Scientist: The target is a bacterial VOC domain-containing protein, and the binder is a 72-residue minibinder.

Target sequence: MTNRLSPVPEGFHTVTPYLMVPDADRMVGFMEQTFAAEETFRARGSAGGTHVEVRVGDSMVMIGGLPGRDPQPAAIFLYMGGVDDIYGRALAAGATPIEEPEDRHSDGDRRAGFADPFGNSWFVAQRIEDISREELQERYDGRA

Starting binder: MKYILHIIAKGKSGALSTYRKGYKNPQRYELEYDSLEKAIRMGKYVAKAFDVDFEKLPEPDDTVTVYIEKVD

Here is the predicted structure of the unmutated complex.
Amino acid sequence: MTNRLSPVPEGFHTVTPYLMVPDADRMVGFMEQTFAAEETFRARGSAGGTHVEVRVGDSMVMIGGLPGRDPQPAAIFLYMGGVDDIYGRALAAGATPIEEPEDRHSDGDRRAGFADPFGNSWFVAQRIEDISREELQERYDGRA
Amino acid sequence: MKYILHIIAKGKSGALSTYRKGYKNPQRYELEYDSLEKAIRMGKYVAKAFDVDFEKLPEPDDTVTVYIEKVD
Repeated sequence: MTNRLSPVPEGFHTVTPYLMVPDADRMVGFMEQTFAAEETFRARGSAGGTHVEVRVGDSMVMIGGLPGRDPQPAAIFLYMGGVDDIYGRALAAGATPIEEPEDRHSDGDRRAGFADPFGNSWFVAQRIEDISREELQERYDGRA
Repeated sequence: MKYILHIIAKGKSGALSTYRKGYKNPQRYELEYDSLEKAIRMGKYVAKAFDVDFEKLPEPDDTVTVYIEKVD
């Protein structure tokens, strides 16, 4: 009988975002205010920086903080409820607008977008219309 | 003509709700717009998210204050 260790640690998914920023505390604070994110782990990295793990909904995001690091911006798409509320919280956390909250008929989502103070792009959407994959394809192909 | 949307975010009195270690001072953000209508619309997203009145006098336990400055 073998008791095999899962290759994916508890609380993680196979695809796990890894944000590279100069200031981990500021990055975590932005995510806590904007997404109600929850820091779950912190350690000093072997290169002298900071490693942080932050839970957003059902997903883990890793943060590598190292002072003086050049920006390496990511683009992250989130499905969460409360898109308008999240957008307002992002602005109060120093985000720059990309897209105001708007219903998008082509995919059945309400979506907003903003850039955080480190230049990462965040898109947040919530499903507002349940459509089949076939109908979704037709809407994209017909655009309008 | 320019309009600056001022957003001042701070922790509640006796709490560290929106701030990390070392970030206890209020954070101030400024967003510049060339239209009053847009500045107001953007400010309303913030005000609604924090259930505050736009341009009211801040209270000690408010976490966010939002107001617009007209700039020559």

Where does the binder sit?

Colleague: On a site that includes two target helices, running through D25 to Q33 and D84 to A93, with E39, P97 and E100 nearby. All structures and effects on binding here are inferred by computation, not observed.

Scientist: Each candidate mutates the parent, the best design so far. Predict the effect of L31V, R41E and F50W on complex formation.

Colleague: It is predicted to be strongly disfavoured, with no reliable pose. In the parent, L31 rests on target P97, R41 forms a salt bridge with target E100, and F50 covers target R89 and A92. Reversing the charge beside E100 could cause repulsion, though the shorter valine or bulkier tryptophan may also matter.

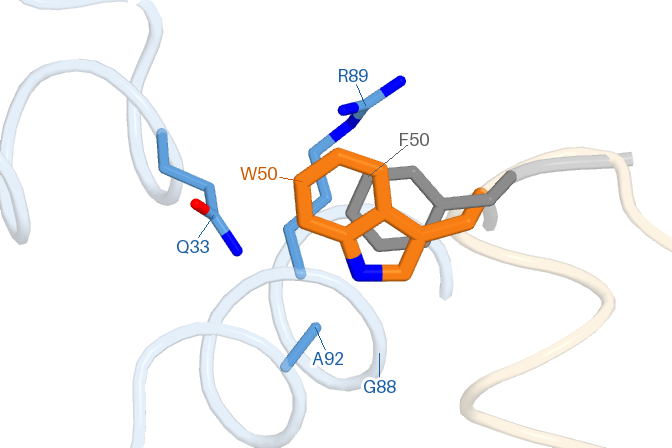
F50W overlaid on the parent's pose near target R89 and A92, with the old side chain gray, the new one orange and target residues blue. Each close-up shows one of several predicted models, with close polar atoms joined by dashes; the text follows the consensus of the predictions, so the two can differ.

Scientist: Do Y23D and V46Y help or hurt?

Colleague: They hurt badly in the prediction, leaving the pose uncertain. The binder's loop residue Y23 hydrogen-bonds to the target's D23, which an aspartate might repel. V46, on the binder's helix, meets target L91, where tyrosine may be too large.

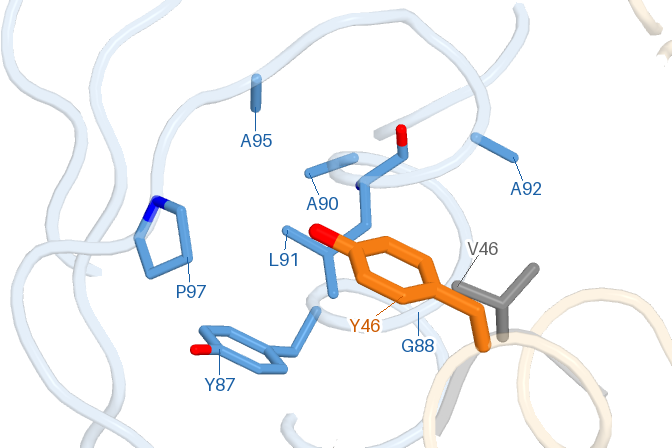
V46Y overlaid on the parent's pose near target Y87, G88 and L91.

Scientist: Choose a label for Y29F, M42K and V46A: beneficial, detrimental or neutral.

Colleague: Strongly detrimental, as predicted, with no dependable complex. The parent's Y29 lies over target A92 to G94, and its M42 against target Y87, P97 and E100. Lysine brings charge into a partly nonpolar patch, while alanine offers target L91 less surface. Neither can be blamed alone.

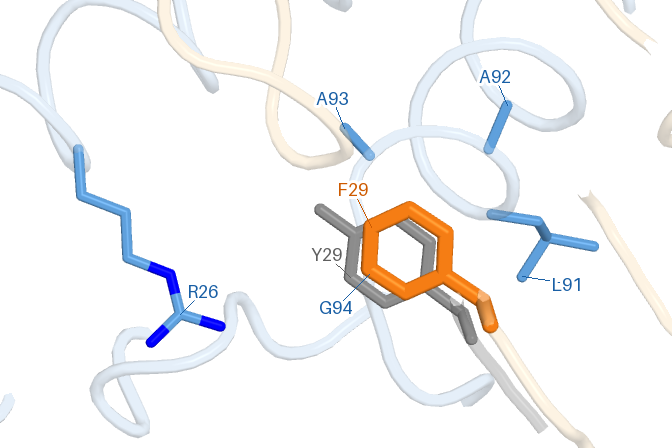
Y29F overlaid on the parent's pose near target A92, A93 and G94.

Scientist: Are Y45S and V46I expected to increase affinity?

Colleague: No; a large decrease is expected, and the binder finds no convincing placement. On this parent's helix, Y45 contacts target Y87 and P101 and hydrogen-bonds to target E100. Serine has less reach, but isoleucine simultaneously adds bulk beside target L91, so the cause stays open.

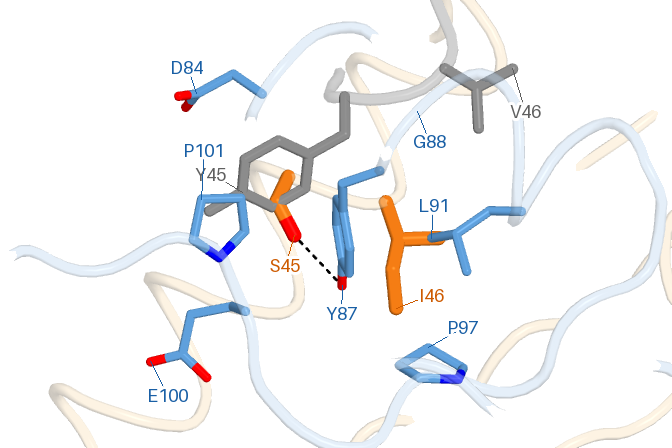
Y45S and V46I near target Y87, L91, E100 and P101.

Scientist: What do R20H and Y45M do to complex formation?

Colleague: It is predicted to be heavily disfavoured, again without a trustworthy pose. The binder's loop residue R20 makes salt bridges with target E32 and E39, despite target R42 nearby. Histidine, shorter and mostly uncharged, probably cannot replace it. Methionine also removes the hydroxyl that bonds to target E100.

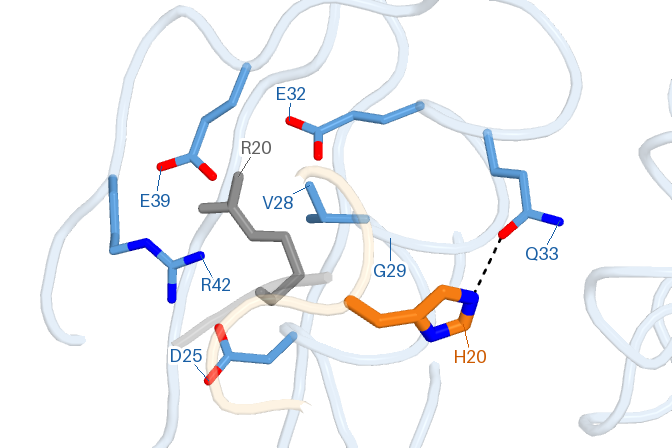
R20H near target D25, E32, E39 and R42.

Scientist: Do A9V and Y29I help or hurt?

Colleague: They are predicted to help greatly, and this candidate becomes the parent. On the binder's first strand, A9 only grazes target A92, whereas valine packs against it, plausibly filling a gap. On the second strand, I29 keeps target G94 but gives up A92 and A93. Binder R20 also gains a salt bridge with target D25, and V46 reaches target G88. The mutations share the credit.

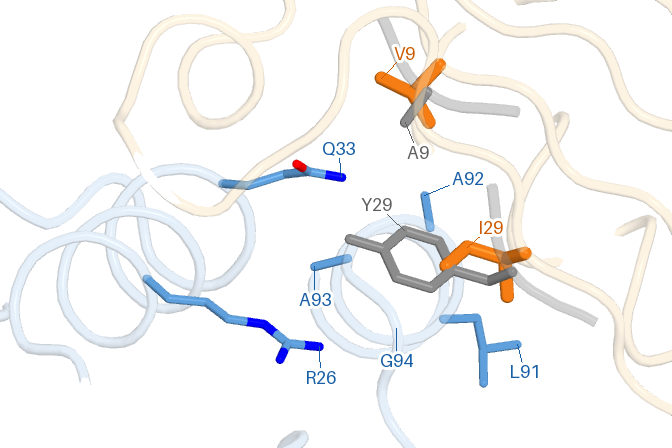
Y29I and A9V near target A92, A93 and G94.

Scientist: Which label fits I7W and M42W?

Colleague: Detrimental by a wide predicted margin, with no credible pose. I7, on the binder's first strand, fits against target L91 and A92, and M42 against target Y87, P97 and E100. Large, rigid tryptophans may crowd surfaces that already meet.

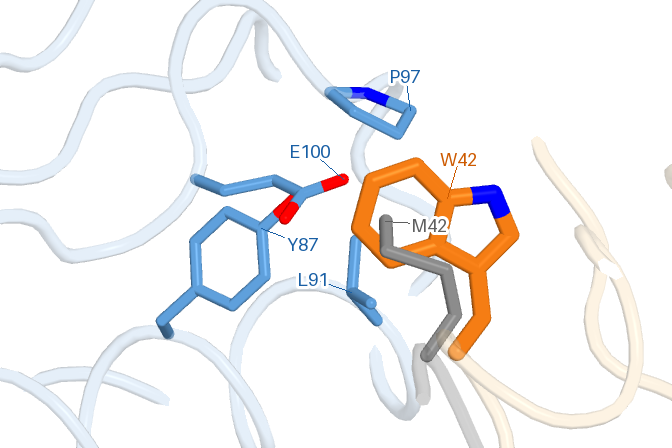
M42W near target Y87, L91, P97 and E100.

Scientist: Should I7V and Y45S raise affinity?

Colleague: No; a steep drop is expected, and the pose becomes unreliable. Valine trims the side chain facing target L91 and A92, while serine removes the ring beside target Y87. The combined loss of packing may be too much, but Y45S again has a companion that obscures its role.

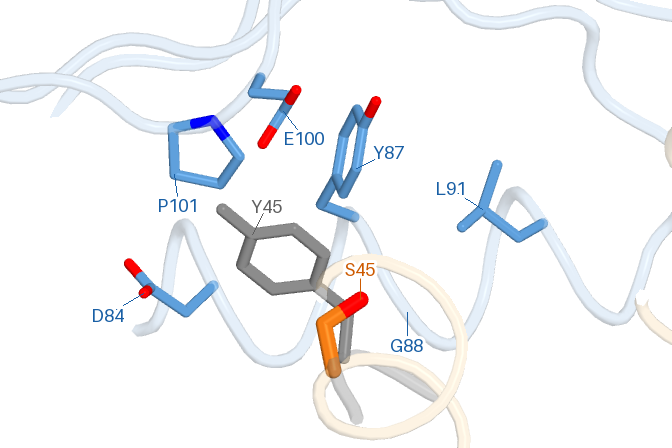
Y45S overlaid on the parent's pose near target Y87, E100 and P101.

Scientist: Predict how G22P and Y23F affect complex formation.

Colleague: It is predicted to be disfavoured. In the binder's loop, G22 brushes target D23 and R26, while proline makes no lasting contact. Y23 leans on target R26, but phenylalanine settles against target G29, F30, Q33 and A93. Meanwhile V9 loses target A92 and R20 loses target D25. Perhaps a reshaped loop pulls other contacts out of place.

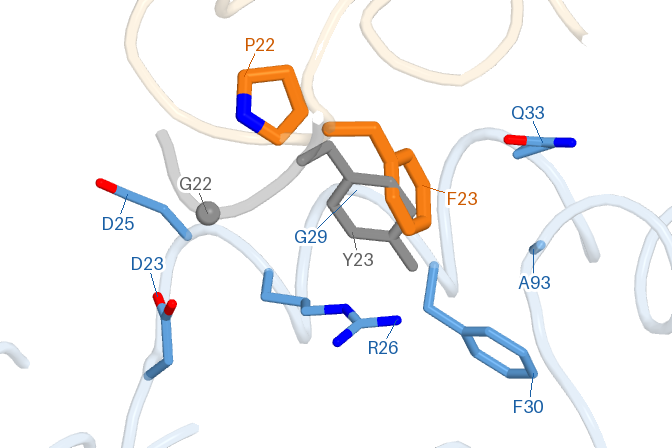
Y23F and G22P near target R26, G29, F30 and Q33.

Scientist: Do I7F, K38E and R41E help or hurt?

Colleague: The prediction is that they hurt severely, yielding no clear pose. On the binder's helix, R41 pairs with target E100 and K38 just reaches it, so glutamates there would replace attraction with repulsion. Phenylalanine may also crowd target L91 and A92.

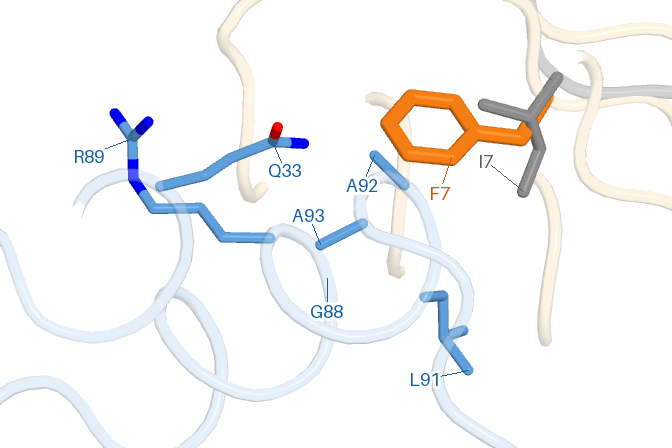
I7F overlaid on the parent's pose near target L91 and A92.

Scientist: How would you label Y33V and M42L?

Colleague: Beneficial, by prediction, and both carry forward. Binder Y33, on the second strand, hardly reaches target P97, and valine has no stable contact. L42 keeps target Y87 and E100 but trades P97 for L91, so branched leucine may suit that nonpolar patch. Binder L16 also gains target Q33. The improvement comes even though R20 loses target D25 and Y45 loses its packing and hydrogen bond with target E100.

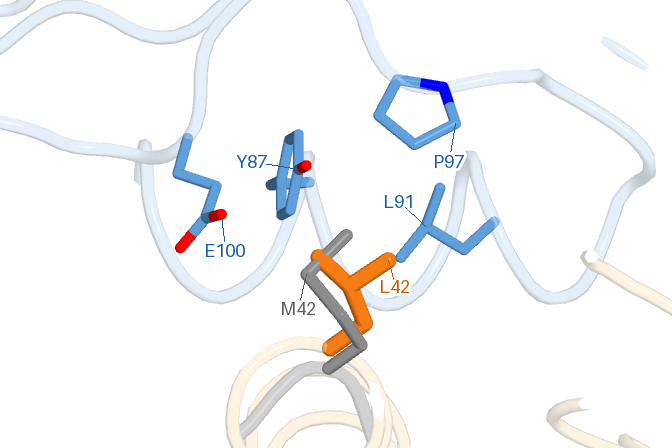
M42L near target Y87, L91, P97 and E100.

Scientist: Are S17P, I29Y and T63P expected to increase affinity?

Colleague: Yes, an increase is expected, making this the parent. Where binder S17 has no steady contact, proline packs against target Q33 and may stiffen the loop. L16 lets go of that glutamine, but A15 forms a backbone hydrogen bond to it, Y19 bonds to target E32, and R20 regains target D25. The restored Y29 covers target A92 and A93 as well as G94, so isoleucine there is evidently dispensable. Position 63, in another loop, stays off the interface.

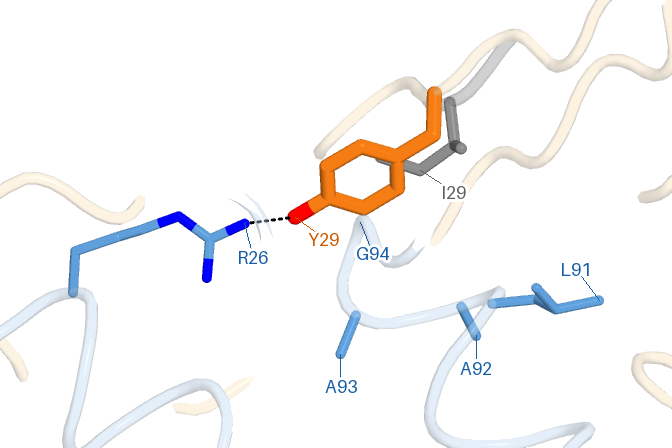
I29Y near target A92, A93 and G94.

Scientist: What is the prediction for complex formation with R20K and R41W?

Colleague: It is predicted to be strongly disfavoured. Lysine keeps the salt bridges to target E32 and E39 but loses D25 and the packing on target V28, suggesting that arginine's broad head offers more than charge. W41 gives up the bridge to target E100 with no steady replacement. The hydrogen bonds from binder A15 and Y19 also disappear.

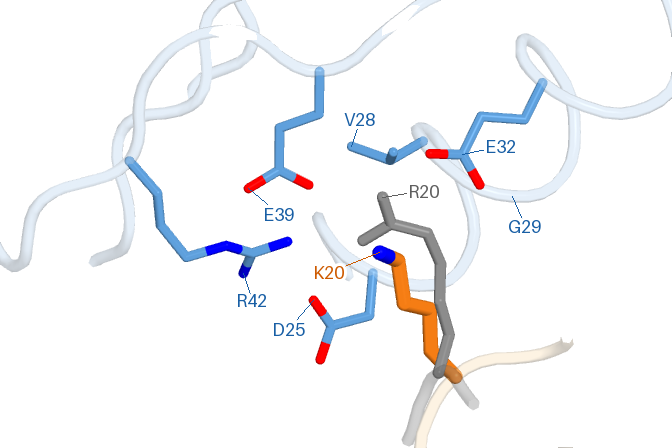
R20K near target D25, V28, E32 and E39.

Scientist: Do A15Q, K38S and A49F help or hurt?

Colleague: They are predicted to hurt greatly, and no firm pose emerges. Binder A49 nestles against target D85 and G88, with a backbone hydrogen bond to target R89, so a ring probably lacks room. A15 bonds through its backbone and K38 only skims target E100, making their roles harder to judge.

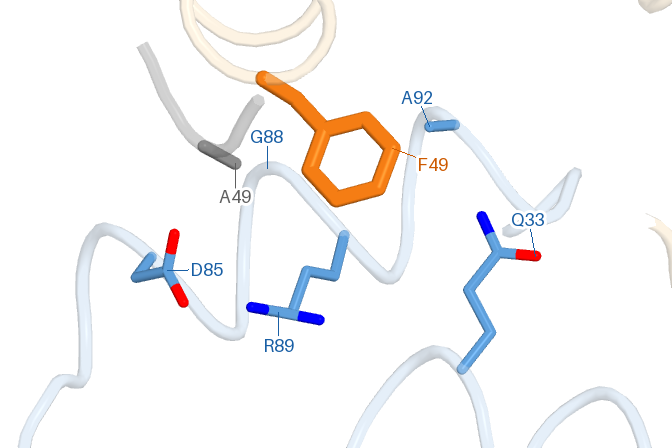
A49F near target D85, G88 and R89.

Scientist: Choose a label for L42Y and A49L.

Colleague: Highly detrimental in the modelling. Y42 touches target P97 and E100 but abandons Y87 and L91. L49 touches target R89 but loses D85, G88 and the backbone hydrogen bond. Binder I7 also leaves target A92, and A15 and P17 leave target Q33. The added bulk may be prying the helices apart.

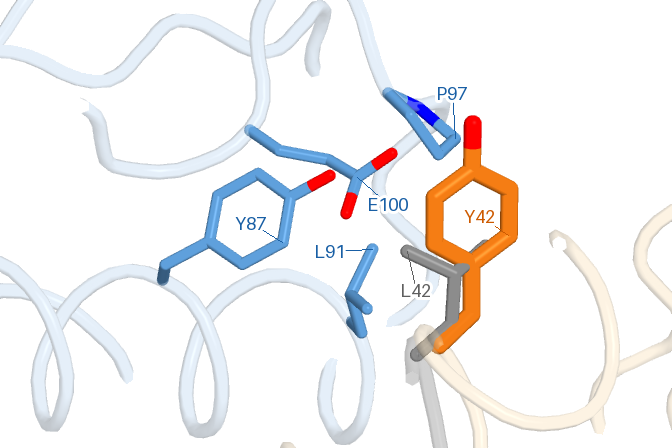
L42Y near target Y87, L91, P97 and E100.

Scientist: Would R20A, Y23F and L31A increase affinity?

Colleague: No; a large decrease is expected. A20 loses the salt bridges to target D25, E32 and E39, and binder K21 taking over E32 and E39 evidently fails to rescue the candidate. F23 still packs but lacks the hydroxyl with which this parent's Y23 can bond to the backbone of target R26 and F30. A31 no longer reaches target L91, T96 or P97.

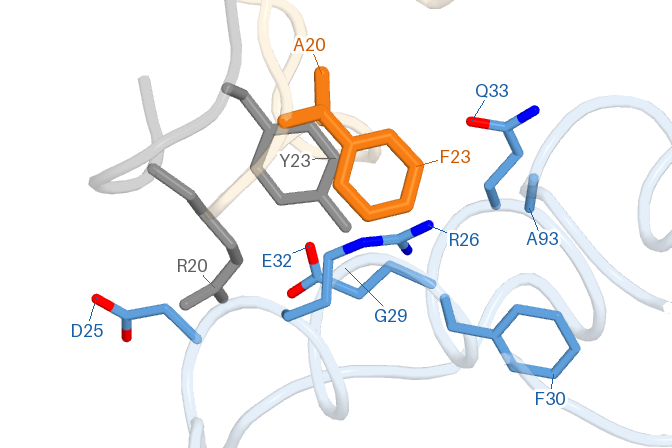
Y23F and R20A near target D25, R26, F30 and E32.

Scientist: Predict the effect of P17I and L42M on complex formation.

Colleague: It is predicted to be essentially unaffected, so the parent stays. I17 only brushes target Q33, and M42 keeps target L91 while exchanging Y87 and E100 for P97. Binder A15 and Y19 lose their hydrogen bonds, while Q27 gains one to target Q33. These trades may roughly balance, suggesting that neither proline nor leucine is essential.

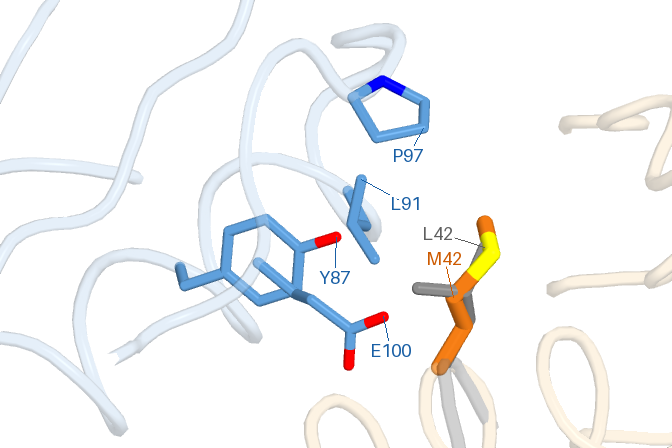
L42M near target Y87, L91, P97 and E100.

Scientist: Do Y45S and L57N help or hurt?

Colleague: Neither, by prediction, and they are not kept. S45 retains target Y87 but loses D84 and P101, while binder L42 picks up target P97. Position 57, in a loop, stays clear of the target. Y45 already lacks its bond to target E100 in this parent, which may explain the tolerance. The earlier Y45S losses could reflect different parents or the accompanying mutations.

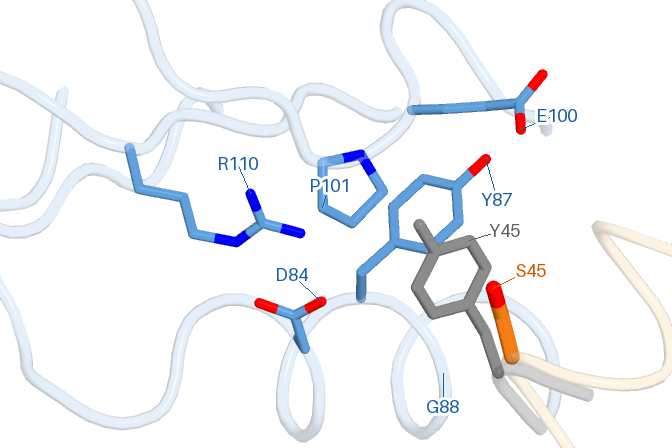
Y45S near target D84, Y87 and P101.

Scientist: Which design comes out best overall?

Colleague: The one carrying A9V, S17P, Y33V, M42L and T63P. It is predicted to bind far better than the start, with a confidently modelled interface.

Final binder: MKYILHIIVKGKSGALPTYRKGYKNPQRYELEVDSLEKAIRLGKYVAKAFDVDFEKLPEPDDPVTVYIEKVD

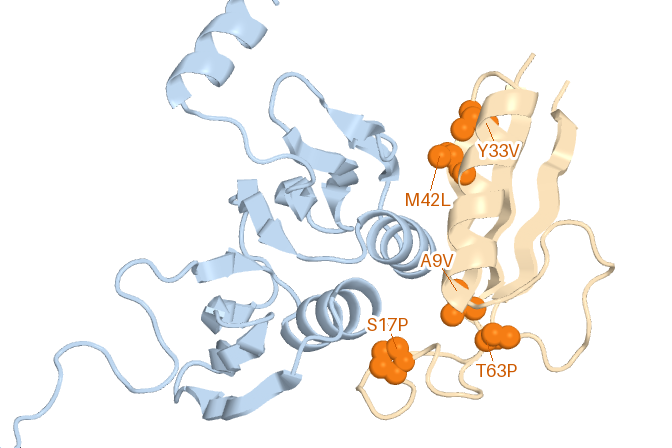
The final complex, with the target pale blue, the binder pale orange and side chains that differ from the start as orange spheres.

Scientist: So what does this target want from a binder?

Colleague: Most mutations come in groups, so individual preferences are inferences. The predictions favour close nonpolar packing around target L91 and A92, supplied by binder I7, V9, Y29, L31, V46 and F50. Position 42 suits leucine or methionine, and position 49 a small residue facing target G88.

They also favour positive charge beside the target's acidic residues: arginine at binder position 20 for D25, E32 and E39, and at 41 for E100. The binder's loop adds hydrogen bonds from A15, Y19 and Y23, with P17 resting on target Q33. Positions 17 and 45 appear more forgiving in the final design.

The predictions argue against acidic residues facing target E100, replacing binder R20, removing the hydroxyl of binder Y23, and putting bulky rings at binder positions 7, 42, 46 or 49.